The binder covered a mostly helical patch on a DUF2384 domain-containing protein from Burkholderiales. Small and aliphatic residues made up the middle of this surface, and charged side chains, some on neighbouring strands, lined its rim.

Target sequence: MLIASNAADSSHAAPAVLLVEGERDRQFAAMLRAFRETGGLARGDEVAESLAQRGVGDISRLARAIVSGEVLGFDWKGEVWVPLFQFDLRSMAIRPEVRQVTGELPPDFDTWAQAMWFAMPNVRLGERTPADALARDLPSVLDAARADRFAVTG

Starting binder, a 91-residue minibinder: MIDYIKKMIKKLKKKVFDVRDDDDEEFEELEDLLQDIKKLLKKLKEFVGKADDDDDDDDEKKKIRRLKFYILMMLFRLEEFLKKLKKRKKK

Predicted structure:
């Protein structure tokens, strides 16, 4: 009995069973797996360093792009993380299609929800993830985003 | 980089003052955010000073890079918040 959870939200005086503080950990791990084929995940500072070394960007331009929504970046354990499917990995040019797709997602999605959406198999894409489909099938990715926006808001 | 951050803070302080509204809790959030950025800049200066003393510490260079990026993210988030406040106050 003393093992019960004690989280302040909905769980009261529960046994010492650990609350699933690791739900975001599991989602982060799923993102790592899902994004592997399109370049993976990197911390924002690492991406900025790579851009600077190649002479195609700098730390300020990347930070602005993330804040403006041009590049999707999400916070995890005190760091900003950037899925690399958003770049042409040869040139590190930003894919402008990302902002186009995120603009179609539910407006209450935070950056974590947007990243998860890109990472999860989508039935409207034949179980491809939106991240995998983005470069070669933007129209289908946009349709999937619009459909998921309607389901949440409708 | 530190000089750029100082210049940005100075510019944003003026913009925060220009939208001052002592009765607005969002303005208090802006001032708190700006103060947090100043504290992070002080921490960054300390890290840069320590890195000069530890030539071979790759971990210290990573800490500096991470902190620079985080400070810039907060500065640009503050800038966007100010734009939203200006739009709202026009109405």
């Amino acid at each position: 009995m003393l093992i019960a959870s004690n989280a302040a939200d909905s769980s009261h005086a529960a046994p010492a069973v650990l609350l699933v503080e690791g739900e975001r950990d599991r989602q982060f791990a799923a993102m790592l797996r899902a994004f592997r084929e399109t370049g993976g995940l990197a911390r924002g500072d690492e991406v900025a360093e790579s851009l600077a070394q190649r002479g195609v960007g700098d730390i300020s331009r990347l930070a602005r792009a993330i804040v403006s929504g041009e590049v999707l970046g999400f916070d995890w354990k005190g760091e900003v993380w950037v899925p690399l499917f958003q770049f042409d990995l040869r040139s590190m040019a930003i894919r402008p299609e990302v902002r186009q797709v995120t603009g179609e997602l539910p407006p209450d999605f935070d950056t974590w929800a947007q990243a998860m959406w890109f990472a999860m198999p989508n039935v409207r894409l034949g179980e491809r993830t939106p991240a995998d489909a983005l470069a070669r099938d933007l129209p289908s990715v946009l349709d999937a985003a619009r459909a998921d926006r309607f389901a949440v808001t409708g | 980089m530190i000089d750029y951050i100082k210049k940005m803070i100075k510019k944003l302080k003026k913009k925060v003052f220009d939208v001052r509204d002592d009765d607005d809790e969002e303005f208090e959030e802006l001032e708190d955010l700006l103060q947090d950025i100043k504290k992070l800049l002080k921490k960054l200066k300390e890290f840069v000073g320590k890195a000069d003393d530890d030539d071979d510490d790759d971990d210290e260079k990573k800490k500096i890079r991470r902190l620079k990026f985080y400070i810039l993210m907060m500065l640009f988030r503050l800038e966007e918040f100010l734009k939203k406040l200006k739009k709202r106050k026009k109405k």

The binder's third helix lay across the patch. Each design was made from the best design so far and compared with it. All structures and binding effects described here were computed, not measured.

## Design 1: R66Q/F69Y/L72R

The predicted change in binding for R66Q/F69Y/L72R was a large decrease. Binder R66 had formed a salt bridge with target E79, while binder F69 and L72 had shared target I59. The variant could not be placed reliably on the target, and no single swap could be blamed.

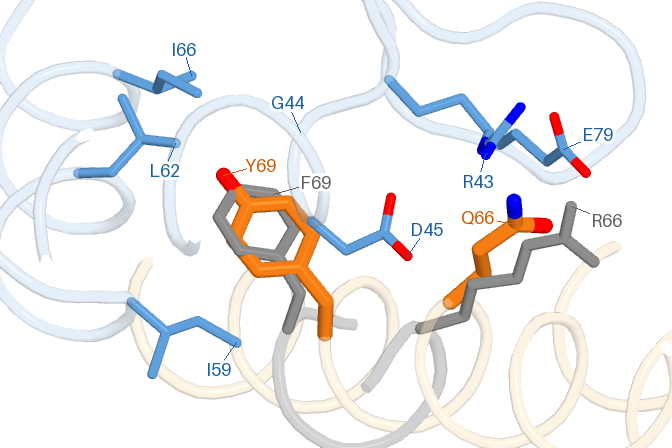
F69Y and R66Q near target R43, D45, I59 and E79, with old side chains gray, new ones orange and target residues blue. Throughout, dashed lines are the polar contacts of just the one model drawn; the text goes by what most predictions agree on, which may be fewer bonds.

## Design 2: R77A

R77A was modelled as a far looser binder. The arginine had rested on target V67 and paired with target D75, whereas alanine only grazed V67. The binder shifted and lost other contacts, including its R65 salt bridge to target D45, suggesting that the long, positive side chain had helped anchor the helix.

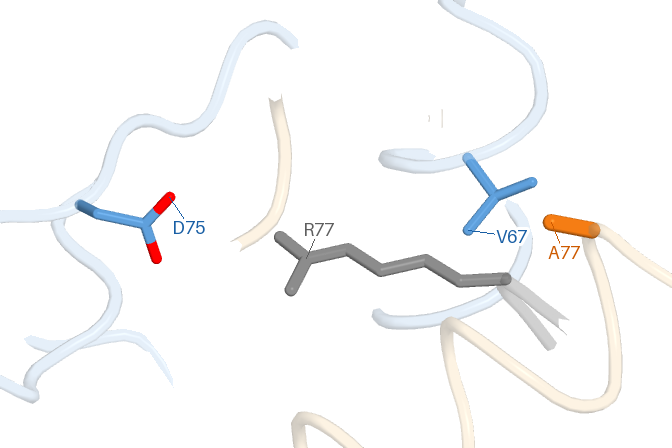
R77A beside target V67 and D75.

## Design 3: F76H

With F76H, predicted engagement of the target waned sharply. Phenylalanine had covered target S60, A63, R64 and V67; histidine kept all but S60. Its smaller, more polar ring was probably a poorer cover for this largely nonpolar stretch.

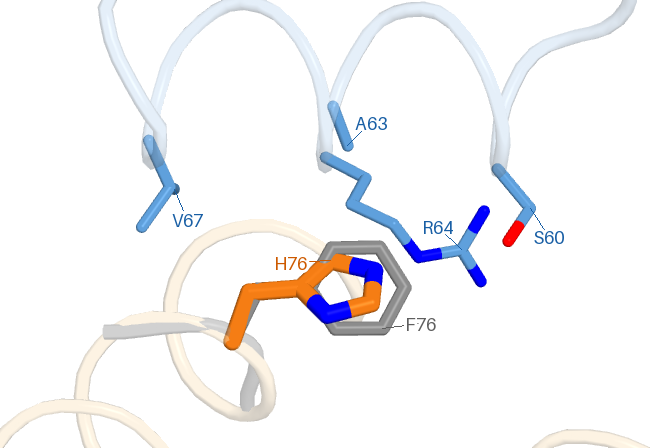
F76H with target S60, A63, R64 and V67.

## Design 4: L72M

L72M against the best design so far was a predicted tie. Methionine kept leucine's contact with target I59 and also reached S60. Either nonpolar chain apparently served, and the swap was not kept.

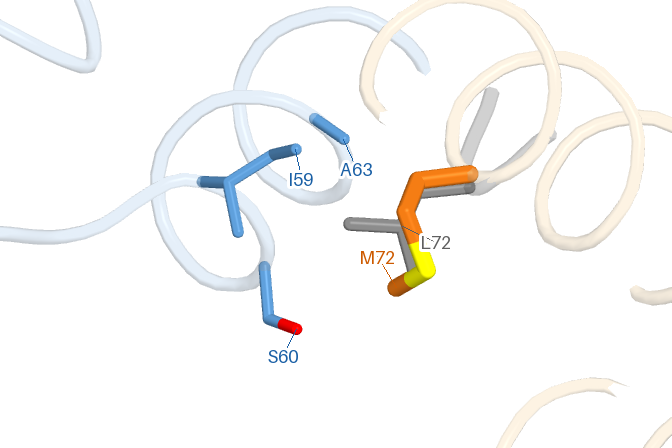
L72M with target I59, S60 and A63.

## Design 5: Y70K

The swap Y70K brought a predicted improvement and was carried forward. Tyrosine had made no lasting contact, and lysine merely brushed target G78, while binder F69 lost touch with target A48. These contacts did not explain the gain, although a positive charge may have suited the target's acidic D75 and E79.

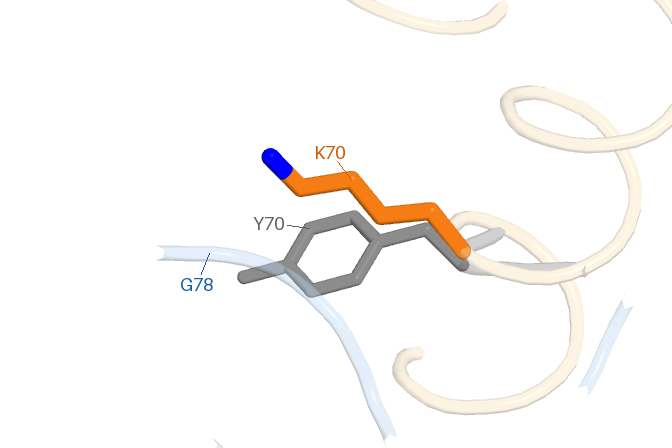
Y70K near target G78.

## Design 6: F69Y/L72K/R77E

With F69Y/L72K/R77E applied, binding was expected to be greatly reduced. No dependable bound arrangement emerged. The swaps added a hydroxyl in the middle of the patch, a charge beside target I59 and an acid where arginine had paired with target D75. Any of these could have hurt.

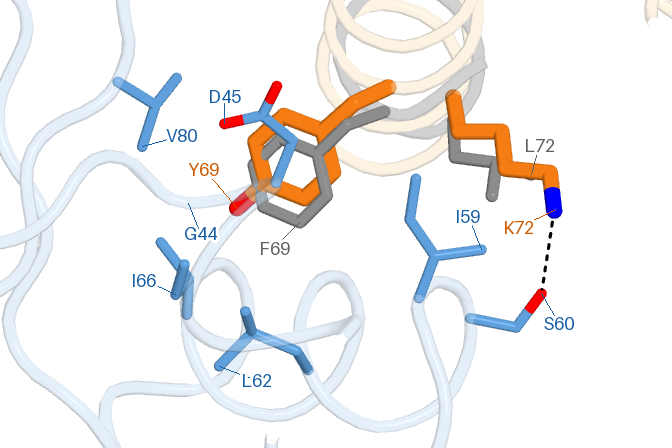
F69Y and L72K among target G44, D45, I59, S60 and V80.

## Design 7: F69A/L72G/E79W

For F69A/L72G/E79W, computed binding fell steeply. Again the binder's placement was uncertain. Alanine and glycine removed most of the bulk that had met target I59, and tryptophan could not replace binder E79's salt bridge with target R64. Glycine also tends to destabilize helices, but the effects could not be separated.

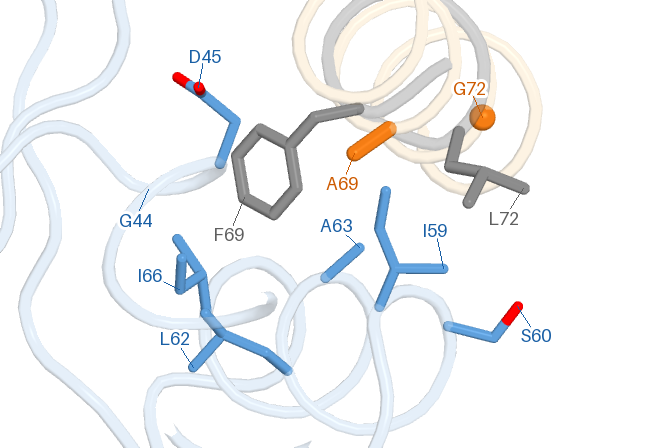
F69A and L72G laid onto the earlier design's pose, near target I59, L62, A63 and I66.

## Design 8: F69L

F69L was likely a looser binder than the best design so far. Leucine still touched target G44, I59, A63 and V80, but no longer D45, L62 or I66. Binder R77 also lost its salt bridge to target D75. Nonpolar character alone seemed insufficient here without the reach of the phenyl ring.

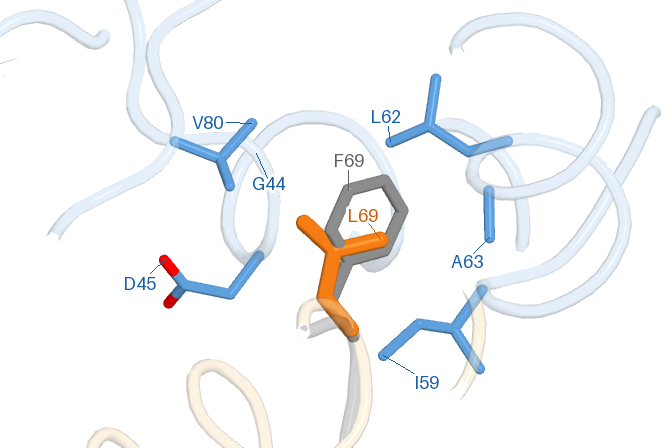
F69L, with the old binder laid onto the new pose, among target G44, D45, I59, L62, A63 and V80.

## Design 9: E79F

With E79F, modelled engagement remained about the same. The binder's glutamate had paired with target R64, and phenylalanine found no stable partner. That salt bridge therefore seemed dispensable, perhaps because water competes well for charges at an interface's edge. The swap was not kept.

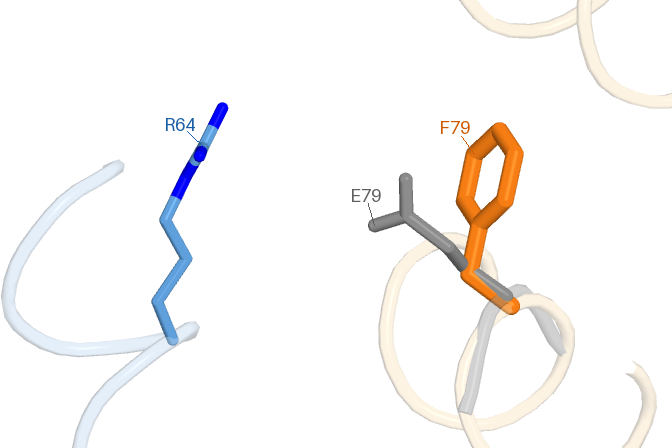
Binder E79F near target R64.

## Design 10: R66M/M73E/E79R

R66M/M73E/E79R against the best design so far gave the predicted advantage to the latter. Binder M66 still touched target R43, D45 and E79, but without a salt bridge. Binder E73 retained target V80 and gave up methionine's contacts with A63, I66 and V67, while binder R79 scarcely reached target R64. A charge facing nonpolar residues was a plausible cost, though M73E was never tried alone.

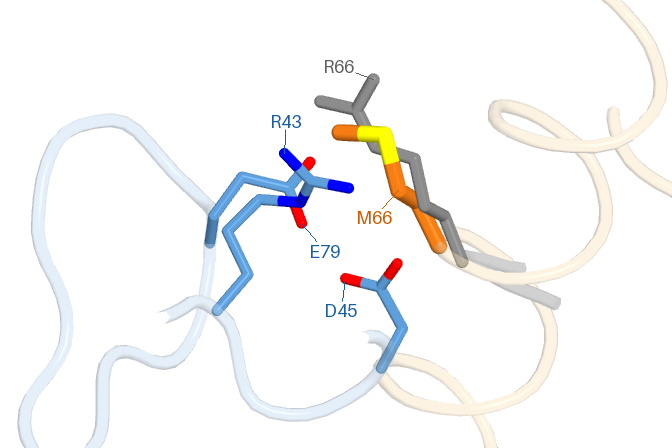
R66M with target R43, D45 and E79.

## Design 11: R66K

The swap R66K produced essentially no change in predicted binding. Like arginine, lysine lay against target R43 and D45 and paired with target E79. Either long, positive chain seemed adequate, and arginine stayed.

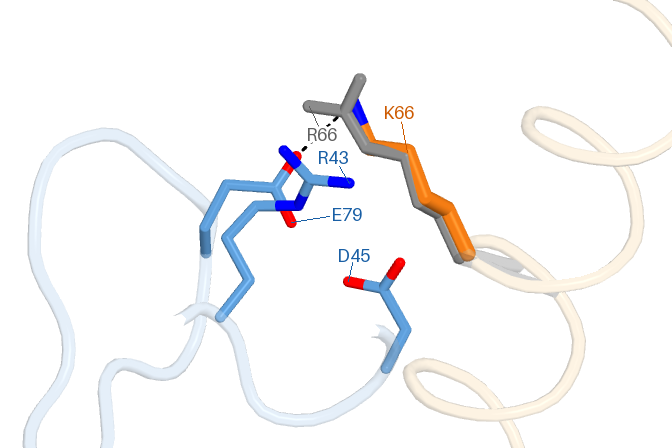
R66K with target R43, D45 and E79.

## Design 12: K45E/R65M/K68A

With K45E/R65M/K68A applied, binding was predicted to be enhanced, and this became the best design so far. Binder R65 had made a salt bridge and a backbone hydrogen bond with target D45, but sat near the like-charged target R43. Methionine gave up those bonds, stayed against D45 and reached target I59. Binder position 68 only skimmed I59 before and after, and position 45, on the second helix, had no steady contact. Less repulsion and more nonpolar packing may have helped, but the credit belonged to the set.

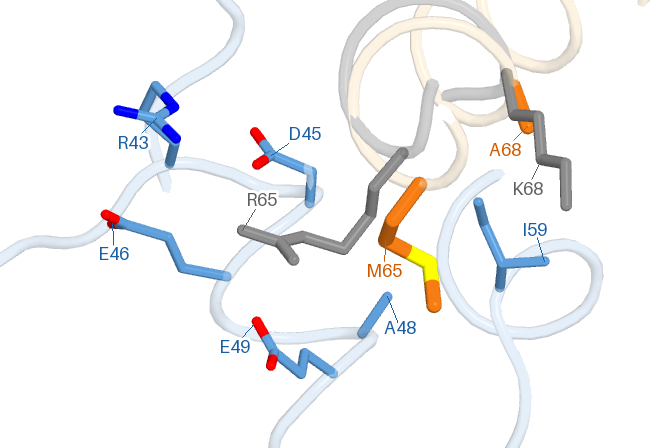
R65M and K68A near target R43, D45, E49 and I59.

## Design 13: F69L/F76H/R77A

The computed change in binding for F69L/F76H/R77A was a decrease. Binder L69 again missed target D45, L62 and I66, and binder A77 could not pair with target D75. Binder H76 now hydrogen-bonded to target S60, including its backbone. The decline was milder than for F76H or R77A alone in the starting binder, which the contacts did not clearly explain.

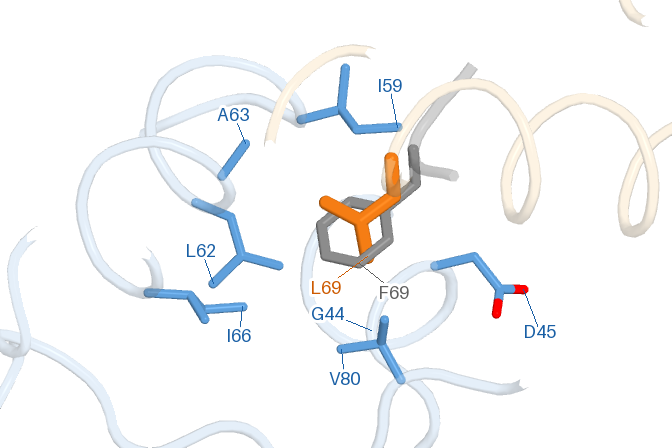
F69L with target G44, I59, L62, A63, I66 and V80.

## Design 14: K13E

K13E was likely on par with the best design so far. Neither residue at this first-helix position held a contact with the target, which probably explained why reversing the charge mattered so little. The swap was not kept.

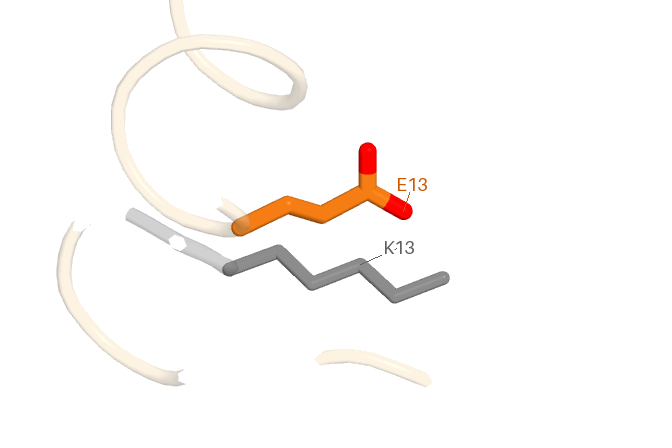
K13E, with no target residue close enough to be drawn.

## Design 15: Y4E/R66K/F76H

With Y4E/R66K/F76H, predicted engagement dropped markedly. Binder Y4, on the first helix, had hydrogen-bonded to target R64, but glutamate did not. Binder K66 kept the salt bridge to target E79, and H76 again bonded to target S60, while binder R77 parted from target D75. Earlier single swaps made F76H a likelier cause than R66K, with Y4E's share unknown.

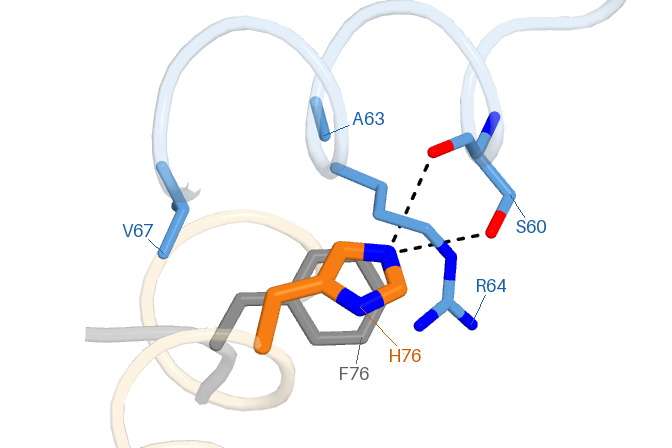
F76H beside target S60, A63, R64 and V67.

## Design 16: A68V/F69Y/E79L

A68V/F69Y/E79L against the best design so far gave the latter a large predicted advantage. Binder V68 settled against target I59, and binder L79 lost the pairing with target R64. Binder Y69 gained target A48 but lost I66 and V80. The site may have had no room or partner for a hydroxyl: every design containing F69Y fared far worse, although none isolated it.

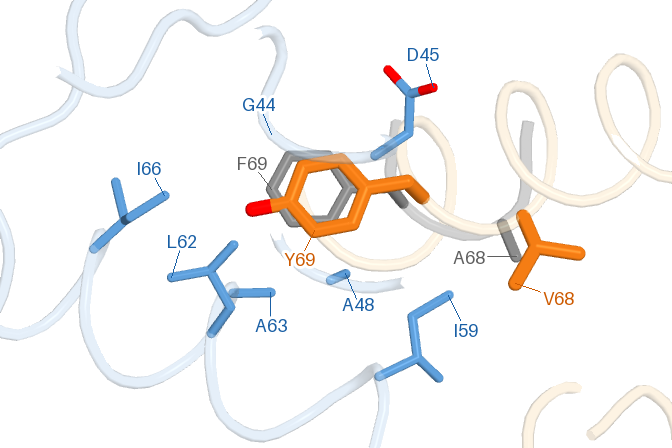
F69Y and A68V near target A48, I59, L62, A63 and I66.

## What the target wanted

The best design overall was design 12, which combined Y70K with K45E/R65M/K68A and was predicted, with a confidently modelled interface, to bind far better than the start.

Final binder: MIDYIKKMIKKLKKKVFDVRDDDDEEFEELEDLLQDIKKLLKKLEEFVGKADDDDDDDDEKKKIMRLAFKILMMLFRLEEFLKKLKKRKKK

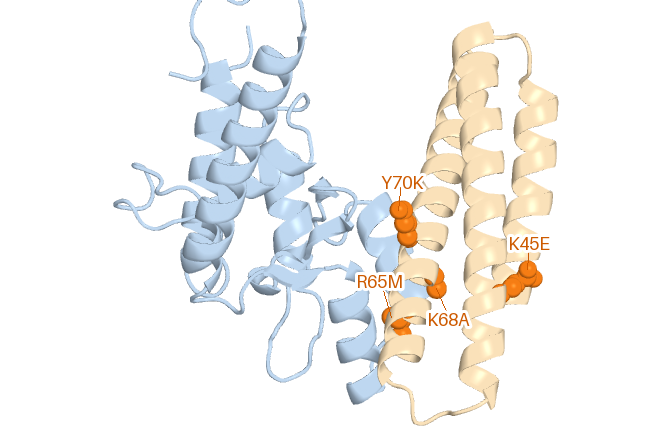
The final complex, with the target pale blue, the binder pale orange and side chains that differ from the start as orange spheres.

The predictions favored a nonpolar helix face flanked by positive charges. Binder position 69 preferred phenylalanine, reaching target I59, L62, A63, I66 and V80, and position 76 preferred phenylalanine over target A63 and V67. Leucine or methionine suited position 72, and methionine at 73 appeared useful, on weaker evidence.

At the rim, the predictions favored arginine at binder 77 for target D75 and lysine at 70, and accepted arginine or lysine at 66 for target E79. Methionine at 65 was supported only together with K45E and K68A. Binder positions 13 and 79 tolerated quite different side chains. The changes to avoid were shrinking F69 or R77, putting histidine at 76 and, less certainly, introducing hydroxyls or charges into the nonpolar centre.